The starting design was a nanobody of 112 residues, set against a plant germin-like protein.

Nanobody sequence: EVQLVESGGGLVQAGGSLRLSCVASGIIIKNAQIAWYRQPPGNERDWVATIYYKRIRYADSVKGRFTVSRDNAKNTLYLQMNSLEPEDTATYYCWDLENQIWGQGTLVTVSS

Target sequence: MALLQYPPGTVNPPHTHPRGTELLFIIEGTLEVGLVDTTNKLFTNVLYKGDIFAFPKGLVHFQINNDKYQTVTALAAFSSSNAGLVRLPNTLFNSSAPISDEVLEISFGVSGDVVKALRAQFA

A model of the two together, with the target as the first chain:
């Protein structure tokens, strides 16, 4: 188990744990969570002290602390000692050898200027 | 190995200014969600400020007096503290959300 803190205004960006399910328990504060299933359906919930939420293995999810002042404290437990992590913004725009502009332009349906702007956030 | 190292703390008179540094290794400051916290003597850690890309937030007690900035080339986060008050006396920490780690802290003492 790990003790997590989410300072005011922070987001854990969309990510997956490829090899483990995550169980999140709120110790203090209020945390908004989201989960996208394999049919691209979004499930969101606002978690309060004492609430538990499960992030199934491999599914895209995120957490955000929208509070102005209060840090959220939570406990996380994983079904694996090696759950892994794929953080989607970093994988798409900051891989060690870059995914080509062409792949990203076609995949998102955007111009090269948009791809360059997104990529520049990581340079 | 991810590491955060704060520096720049010291003794300063009320009304003075001080700039703290948080040097990162093993993460890229440009991409990081980093917060400044402070722990006054004998008290709990209090949130001070958070930065993530262009999104910066401050605690009300420091708003207008403290400014967060970063130097991506030096992989360093700064906390500029102006108009310091004795109540700002604390050990100041930086905190990285992704890795859930603290720096070692740097002590700021504001004398009246």
């Amino acid at each position: 188990m790990a003790l997590l803190q989410y300072p005011p205004g922070t987001v854990n960006p969309p990510h997956t744990h490829p090899r483990g399910t995550e169980l999140l328990f709120i110790i203090e504060g209020t945390l908004e969570v989201g989960l996208v299933d394999t049919t691209n359906k979004l499930f969101t919930n606002v978690l309060y002290k004492g609430d538990i939420f499960a992030f199934p293995k491999g599914l895209v999810h995120f957490q955000i602390n929208n509070d102005k002042y209060q840090t959220v404290t939570a406990l996380a437990a994983f079904s694996s000692s090696n759950a892994g992590l794929v953080r989607l913004p970093n994988t798409l725009f900051n891989s060690s050898a870059p995914i080509s502009d062409e792949v990203l332009e076609i995949s998102f349906g955007v111009s090269g200027d948009v791809v360059k702007a997104l990529r520049a956030q990581f340079a | 190995e991810v590491q955060l190292v704060e520096s720049g703390g010291g003794l300063v008179q009320a009304g003075g200014s001080l700039r703290l540094s948080c040097v990162a290794s093993g993460i890229i400051i440009k991409n990081a969600q980093i917060a400044w916290y402070r722990q006054p003597p004998g008290n709990e850690r209090d949130w001070v400020a958070t930065i993530y890309y262009k999104r910066i937030r401050y605690a009300d007690s420091v708003k207008g007096r403290f400014t967060v900035s970063r130097d991506n080339a030096k992989n360093t986060l700064y906390l500029q503290m102006n108009s310091l008050e004795p109540e700002d006396t604390a050990t100041y920490y930086c905190w990285d959300l992704e890795n859930q780690i603290w720096g070692q802290g740097t002590l700021v003492t504001v004398s009246s």

Every structure and binding effect described here was computed, and none was measured. Numbering is sequential along each chain, without an antibody scheme.

The nanobody's three CDR loops and part of its framework lay along the target's L4 to V11 stretch, around prolines P7 and P8. Framework residues also met target Y69 and T71, CDR1 reached the target's tail at A120 to A123, and binder E98 formed a salt bridge with target R87. This design was the first running best.

The first variant changed T to I at position 50 and R to Y at position 57, both in CDR2. The threonine had hydrogen-bonded to the backbone of target P8, and the arginine had rested against target G9. Predicted binding was reduced. No reliable pose emerged, though isoleucine could not have kept the hydroxyl's bond.

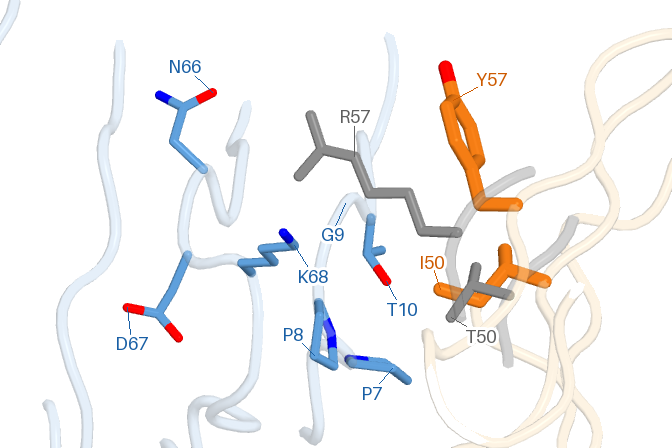
The edits T to I at position 50 and R to Y at position 57 near target P8 and G9, with old side chains gray, new ones orange and target residues blue. Each close-up shows one of several predicted models, with close polar atoms joined by dashes; the text counts only contacts that most of the models share.

Next, R to Y at position 57 was paired with N to Y at position 31, a CDR1 site touching target F122. Predicted binding was greatly reduced, and the pose was too uncertain to show why.

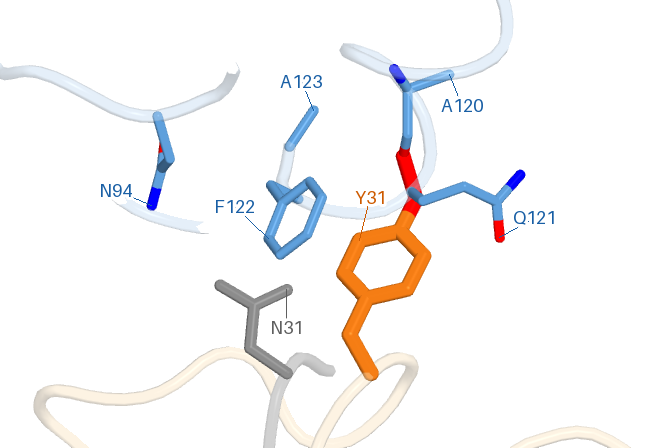
N to Y at position 31, beside target Q121 and F122.

Another variant combined N to F at position 31 with T to I at position 50, replacing the partners of target F122 and P8. It was predicted to bind more weakly. The phenylalanine met target N94 instead, while the isoleucine lay against target P7 and T10, perhaps a poor exchange for a hydrogen bond.

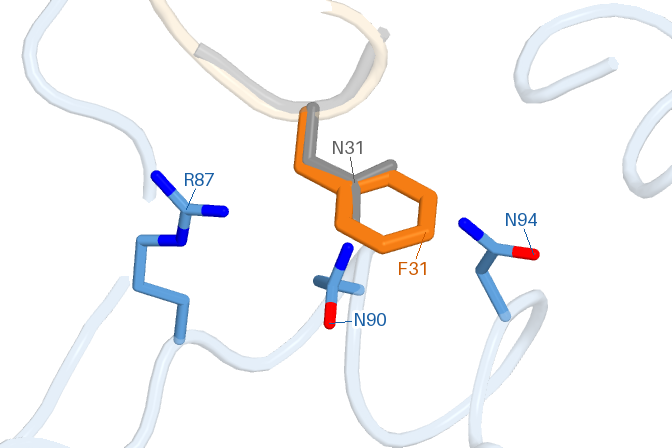
N to F at position 31 near target N90 and N94, with the old binder laid onto the new pose.

Then came A to I at position 35 and R to L at position 57, where the old residues touched target P7 and G9 respectively. Predicted binding was reduced. Both contacts survived, and the isoleucine added target T10, but contacts with target A123 and Y69 thinned. Extra bulk beside the proline may have shifted the nanobody.

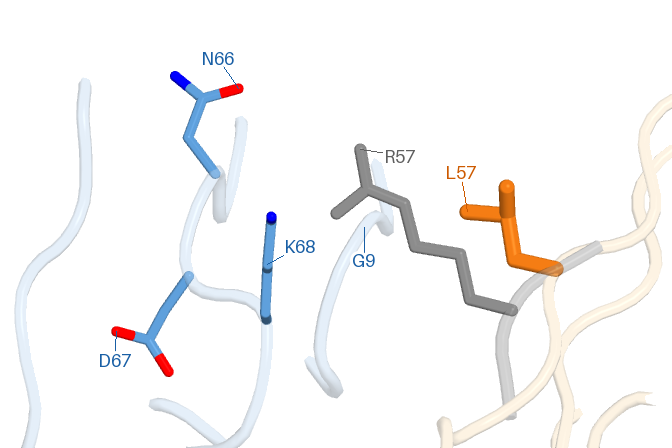
R to L at position 57, near target G9 and K68.

R to L at position 57 was also tried with Y to R at position 52, whose CDR2 tyrosine had leaned on target V11. Predicted binding improved, making this the running best. The leucine settled against target P8, the new arginine hydrogen-bonded to the backbone of target G9, and binder N31 gained a bond to the backbone of target Q121. Leucine plausibly suited the nonpolar proline ring, though neither edit was isolated.

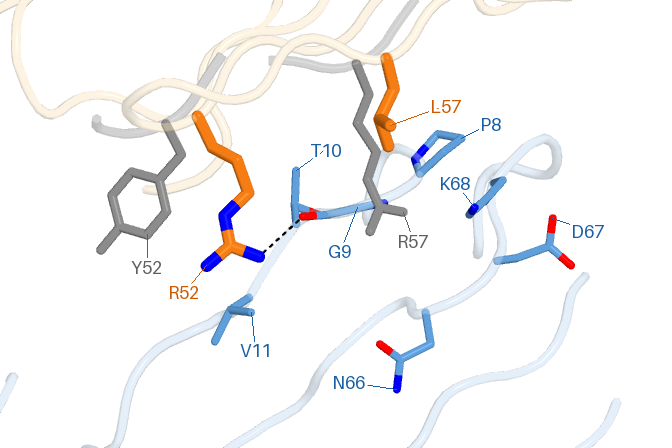
R to L at position 57 and Y to R at position 52, along target P8 to V11.

On that background came Q to Y at position 33 and Y to F at position 53. The CDR1 glutamine had contacted target T10 and V11, bonding to the latter's backbone, while the CDR2 tyrosine only grazed target Q121. This variant was predicted to bind much more weakly. Binder Y33 kept the glutamine's partners and F53 met target Q121 and F122, but binder N31 lost its bond and W47 left target K68 and Y69. A ring at position 33 may have disturbed the wider fit.

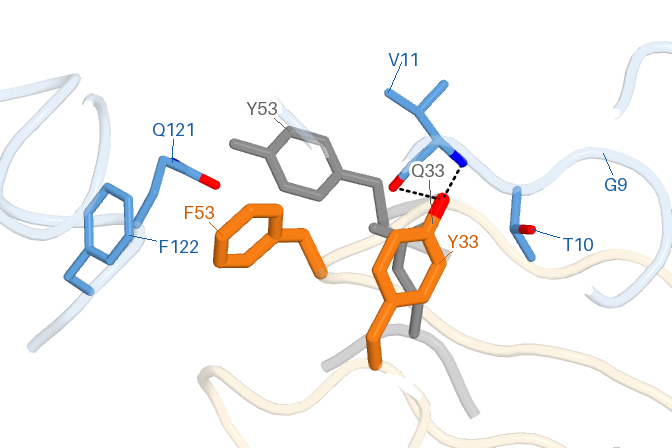
Q to Y at position 33 and Y to F at position 53, with target T10, V11, Q121 and F122.

The next edits were I to N at position 28, in CDR1, and L to M at position 97, in CDR3. The isoleucine had touched target A123, and the leucine target Y6, T10 and V11. The variant was predicted to bind more tightly and became the running best. The asparagine hydrogen-bonded to the backbone of target A123, and the methionine spanned target Y6, T10 and N12, perhaps because an unbranched chain followed that surface more easily. Binder E98 lost its salt bridge but gained target P13.

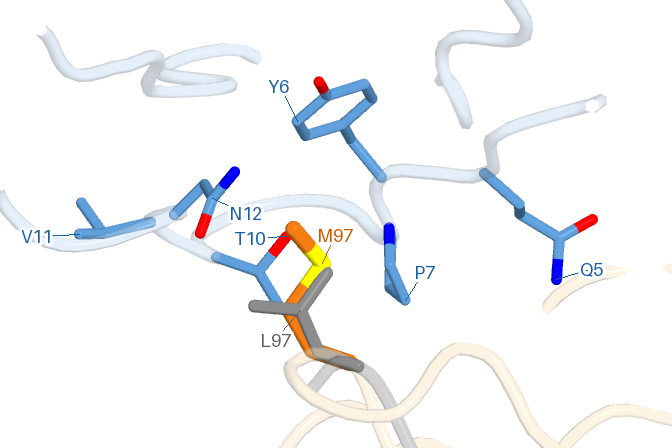
L to M at position 97, among target Y6, T10 and N12.

In CDR2, T to Y at position 50 accompanied Y to F at position 58. The threonine still bonded to target P8, and the old tyrosine brushed target Y69. Predicted binding was sharply reduced. No dependable pose was found, so crowding by a ring at position 50 remained a guess.

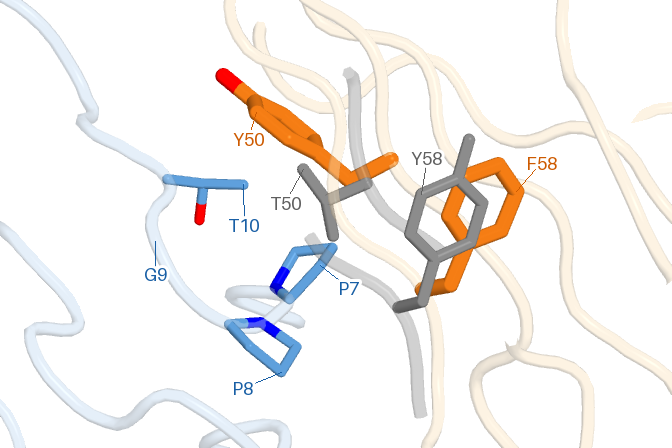
T to Y at position 50 and Y to F at position 58, with target P7 to T10.

N to R at position 28 and Y to S at position 53 replaced the residue bonded to target A123 and the one skimming target Q121. Predicted binding was essentially unchanged, and the running best stood. The arginine made only glancing contacts, and the serine none that lasted. The return of binder E98's salt bridge may have offset the lost bond.

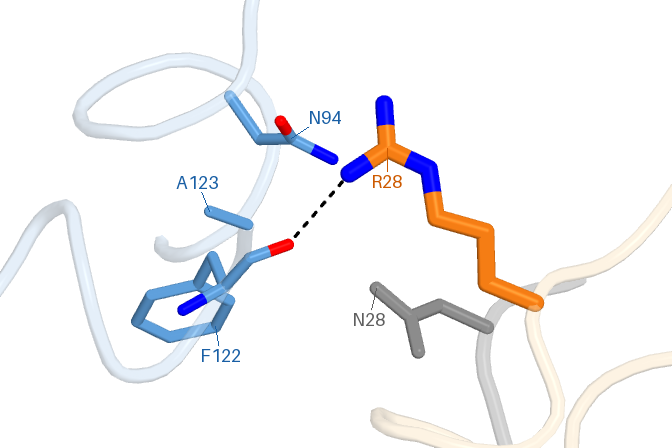
N to R at position 28, near target N94, F122 and A123.

The following variant changed R to Y at position 52 and L to K at position 57, which had engaged target G9 and P8 respectively. It was predicted to bind far more weakly. The tyrosine returned to target V11, the lysine lay against target G9, and the framework lost packing with target K68 and T71. The pair resembled the starting arrangement and probably undid the closer fit around the proline.

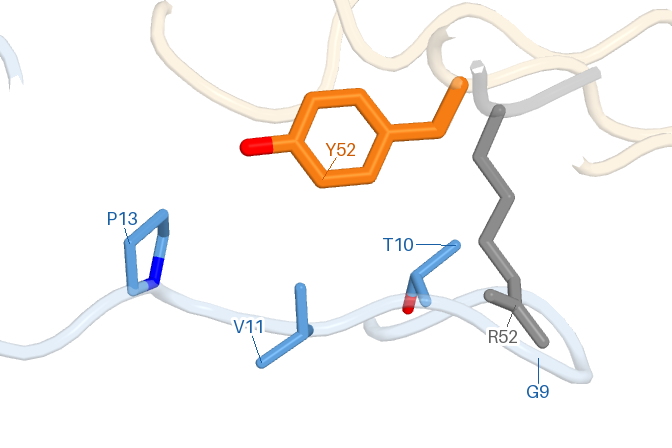
R to Y at position 52, beside target G9 and V11.

Y to K at position 53 and Y to N at position 58 exchanged tyrosines that scarcely reached target Q121 and Y69. Predicted binding stayed about the same, and neither edit was kept. The lysine hydrogen-bonded to target Q121, the asparagine found no stable partner, and binder D60 lost its bond to target Y69. These changes at the rim may have cancelled out.

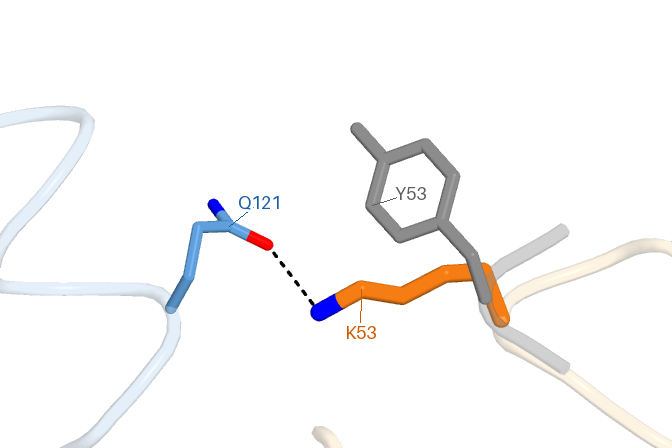
Y to K at position 53, with target Q121.

In CDR3, W to L at position 95 came with M to L at position 97. The tryptophan had covered target Q5 and P7, and the methionine target Y6, T10 and N12. A large reduction in predicted binding followed. Binder L95 reached only target Q5, and binder L97 only target P7, suggesting that leucines were too short to cover this stretch.

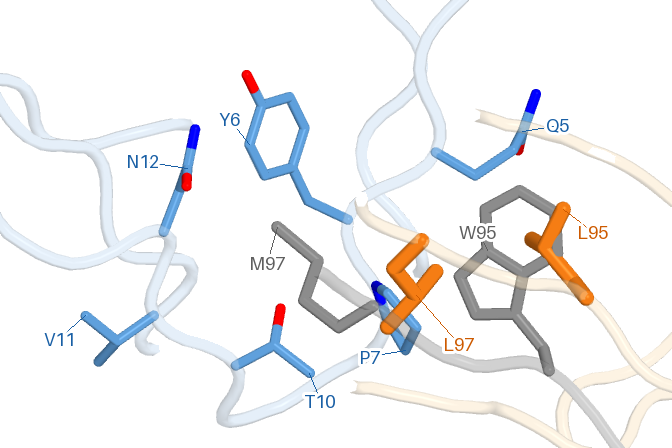
W to L at position 95 and M to L at position 97, along target Q5, Y6, P7 and N12.

M to L at position 97 was then combined with R to Y at position 52, replacing the arginine bonded to target G9. Predicted binding was again greatly reduced. The leucine held only target Y6, the tyrosine met target P13, and CDR1 lost bonds to target Q121 and A123, as though the nanobody had shifted.

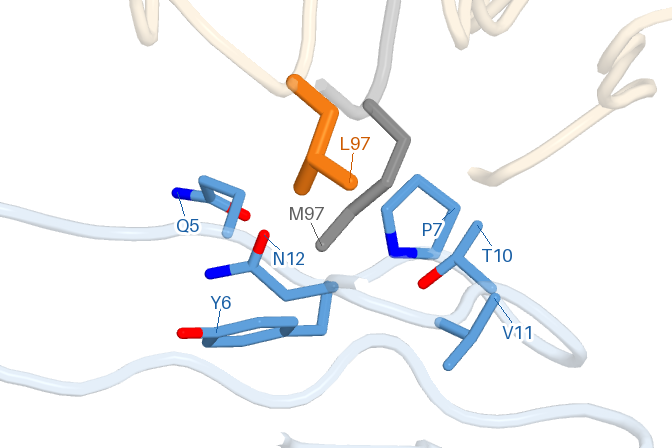
M to L at position 97, near target Y6, T10 and N12.

That same arginine was the site of R to G at position 52, joined by N to L at position 99, a CDR3 residue in faint contact with target R87. Predicted binding improved, and both edits entered the running best. The glycine had no lasting contact and the leucine remained peripheral, but binder R55 now packed against target G9, and binder M97 against target P7. Removing a side chain may have let its neighbours close in.

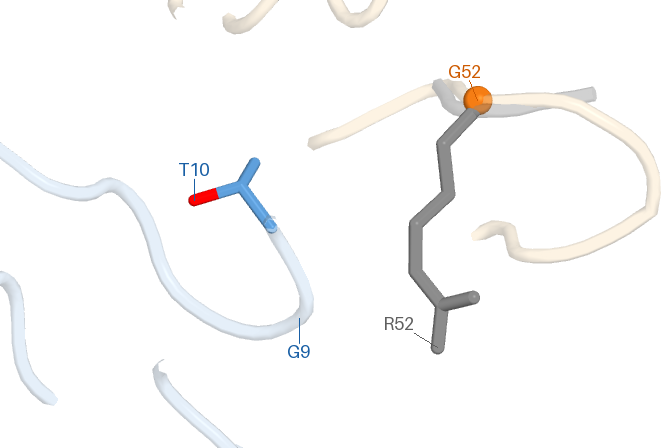
R to G at position 52, beside target G9 and T10.

W to T at position 95 and E to W at position 98 followed. The tryptophan had lain across target Q5 and P7, while the glutamate touched target P13 and bonded through its own backbone to target R87. The result was predicted to bind much more weakly. The threonine made no steady contact, and the new tryptophan's packing against target N12, P13 and R87 apparently could not compensate.

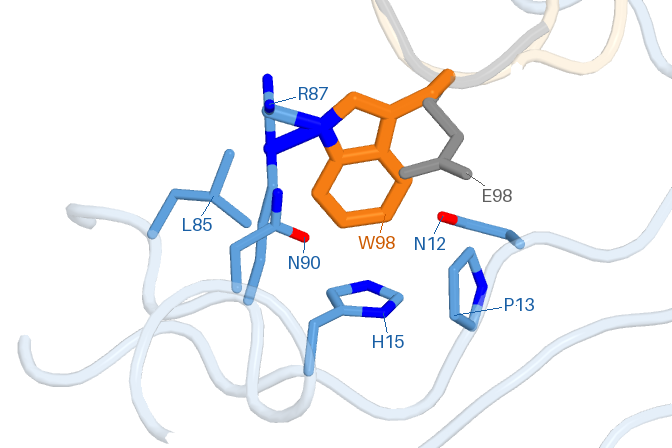
E to W at position 98, among target N12, P13 and R87.

K to I at position 30 replaced a CDR1 lysine bonded to the backbone of target A120, alongside Y to F at position 58, at the edge of target Y69. Predicted binding was about unchanged, so the running best remained. The isoleucine merely brushed target A120 and Q121, and the phenylalanine target Y69, suggesting that the lysine's bond contributed little.

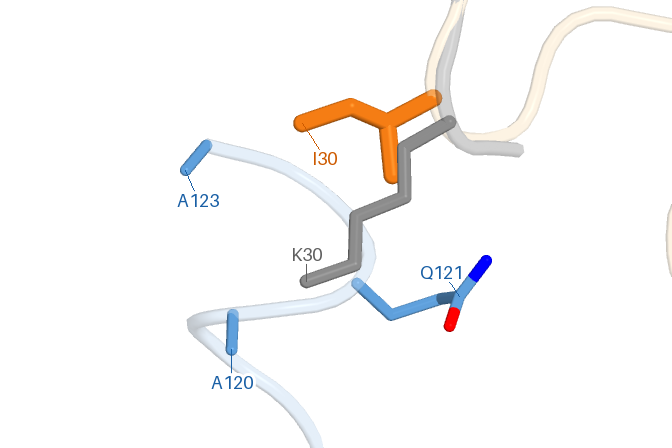
K to I at position 30, near target A120, Q121 and A123.

The best design overall carried I to N at position 28, Y to G at position 52, R to L at position 57, L to M at position 97 and N to L at position 99. It was predicted to bind far more tightly than the start, with a confidently modelled interface.

Final sequence: EVQLVESGGGLVQAGGSLRLSCVASGINIKNAQIAWYRQPPGNERDWVATIGYKRILYADSVKGRFTVSRDNAKNTLYLQMNSLEPEDTATYYCWDMELQIWGQGTLVTVSS

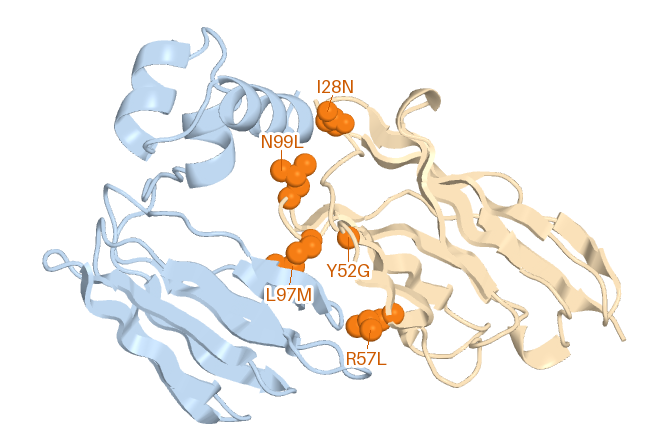
The whole final complex, with the target pale blue, the binder pale orange and side chains that differ from the start as orange spheres.

What the predictions favored was a close fit along target Q5 to N12. On the binder, that meant a broad aromatic W95 over target Q5 and P7, a long, flexible M97, and a nonpolar L57 against target P8. Polar Q33, T50, R55 and Q100 on the binder supplied hydrogen bonds to the target's backbone, while positions 35 and 52 did best when small. Binder positions 28, 30, 53 and 58 appeared more tolerant, and the salt bridge to target R87 seemed dispensable.

Since edits always came in pairs, each preference was an inference. Within that limit, the predictions argued against aromatic rings at binder positions 31 and 33, tyrosine at 52, bulkier replacements for threonine at 50, and smaller side chains at 95.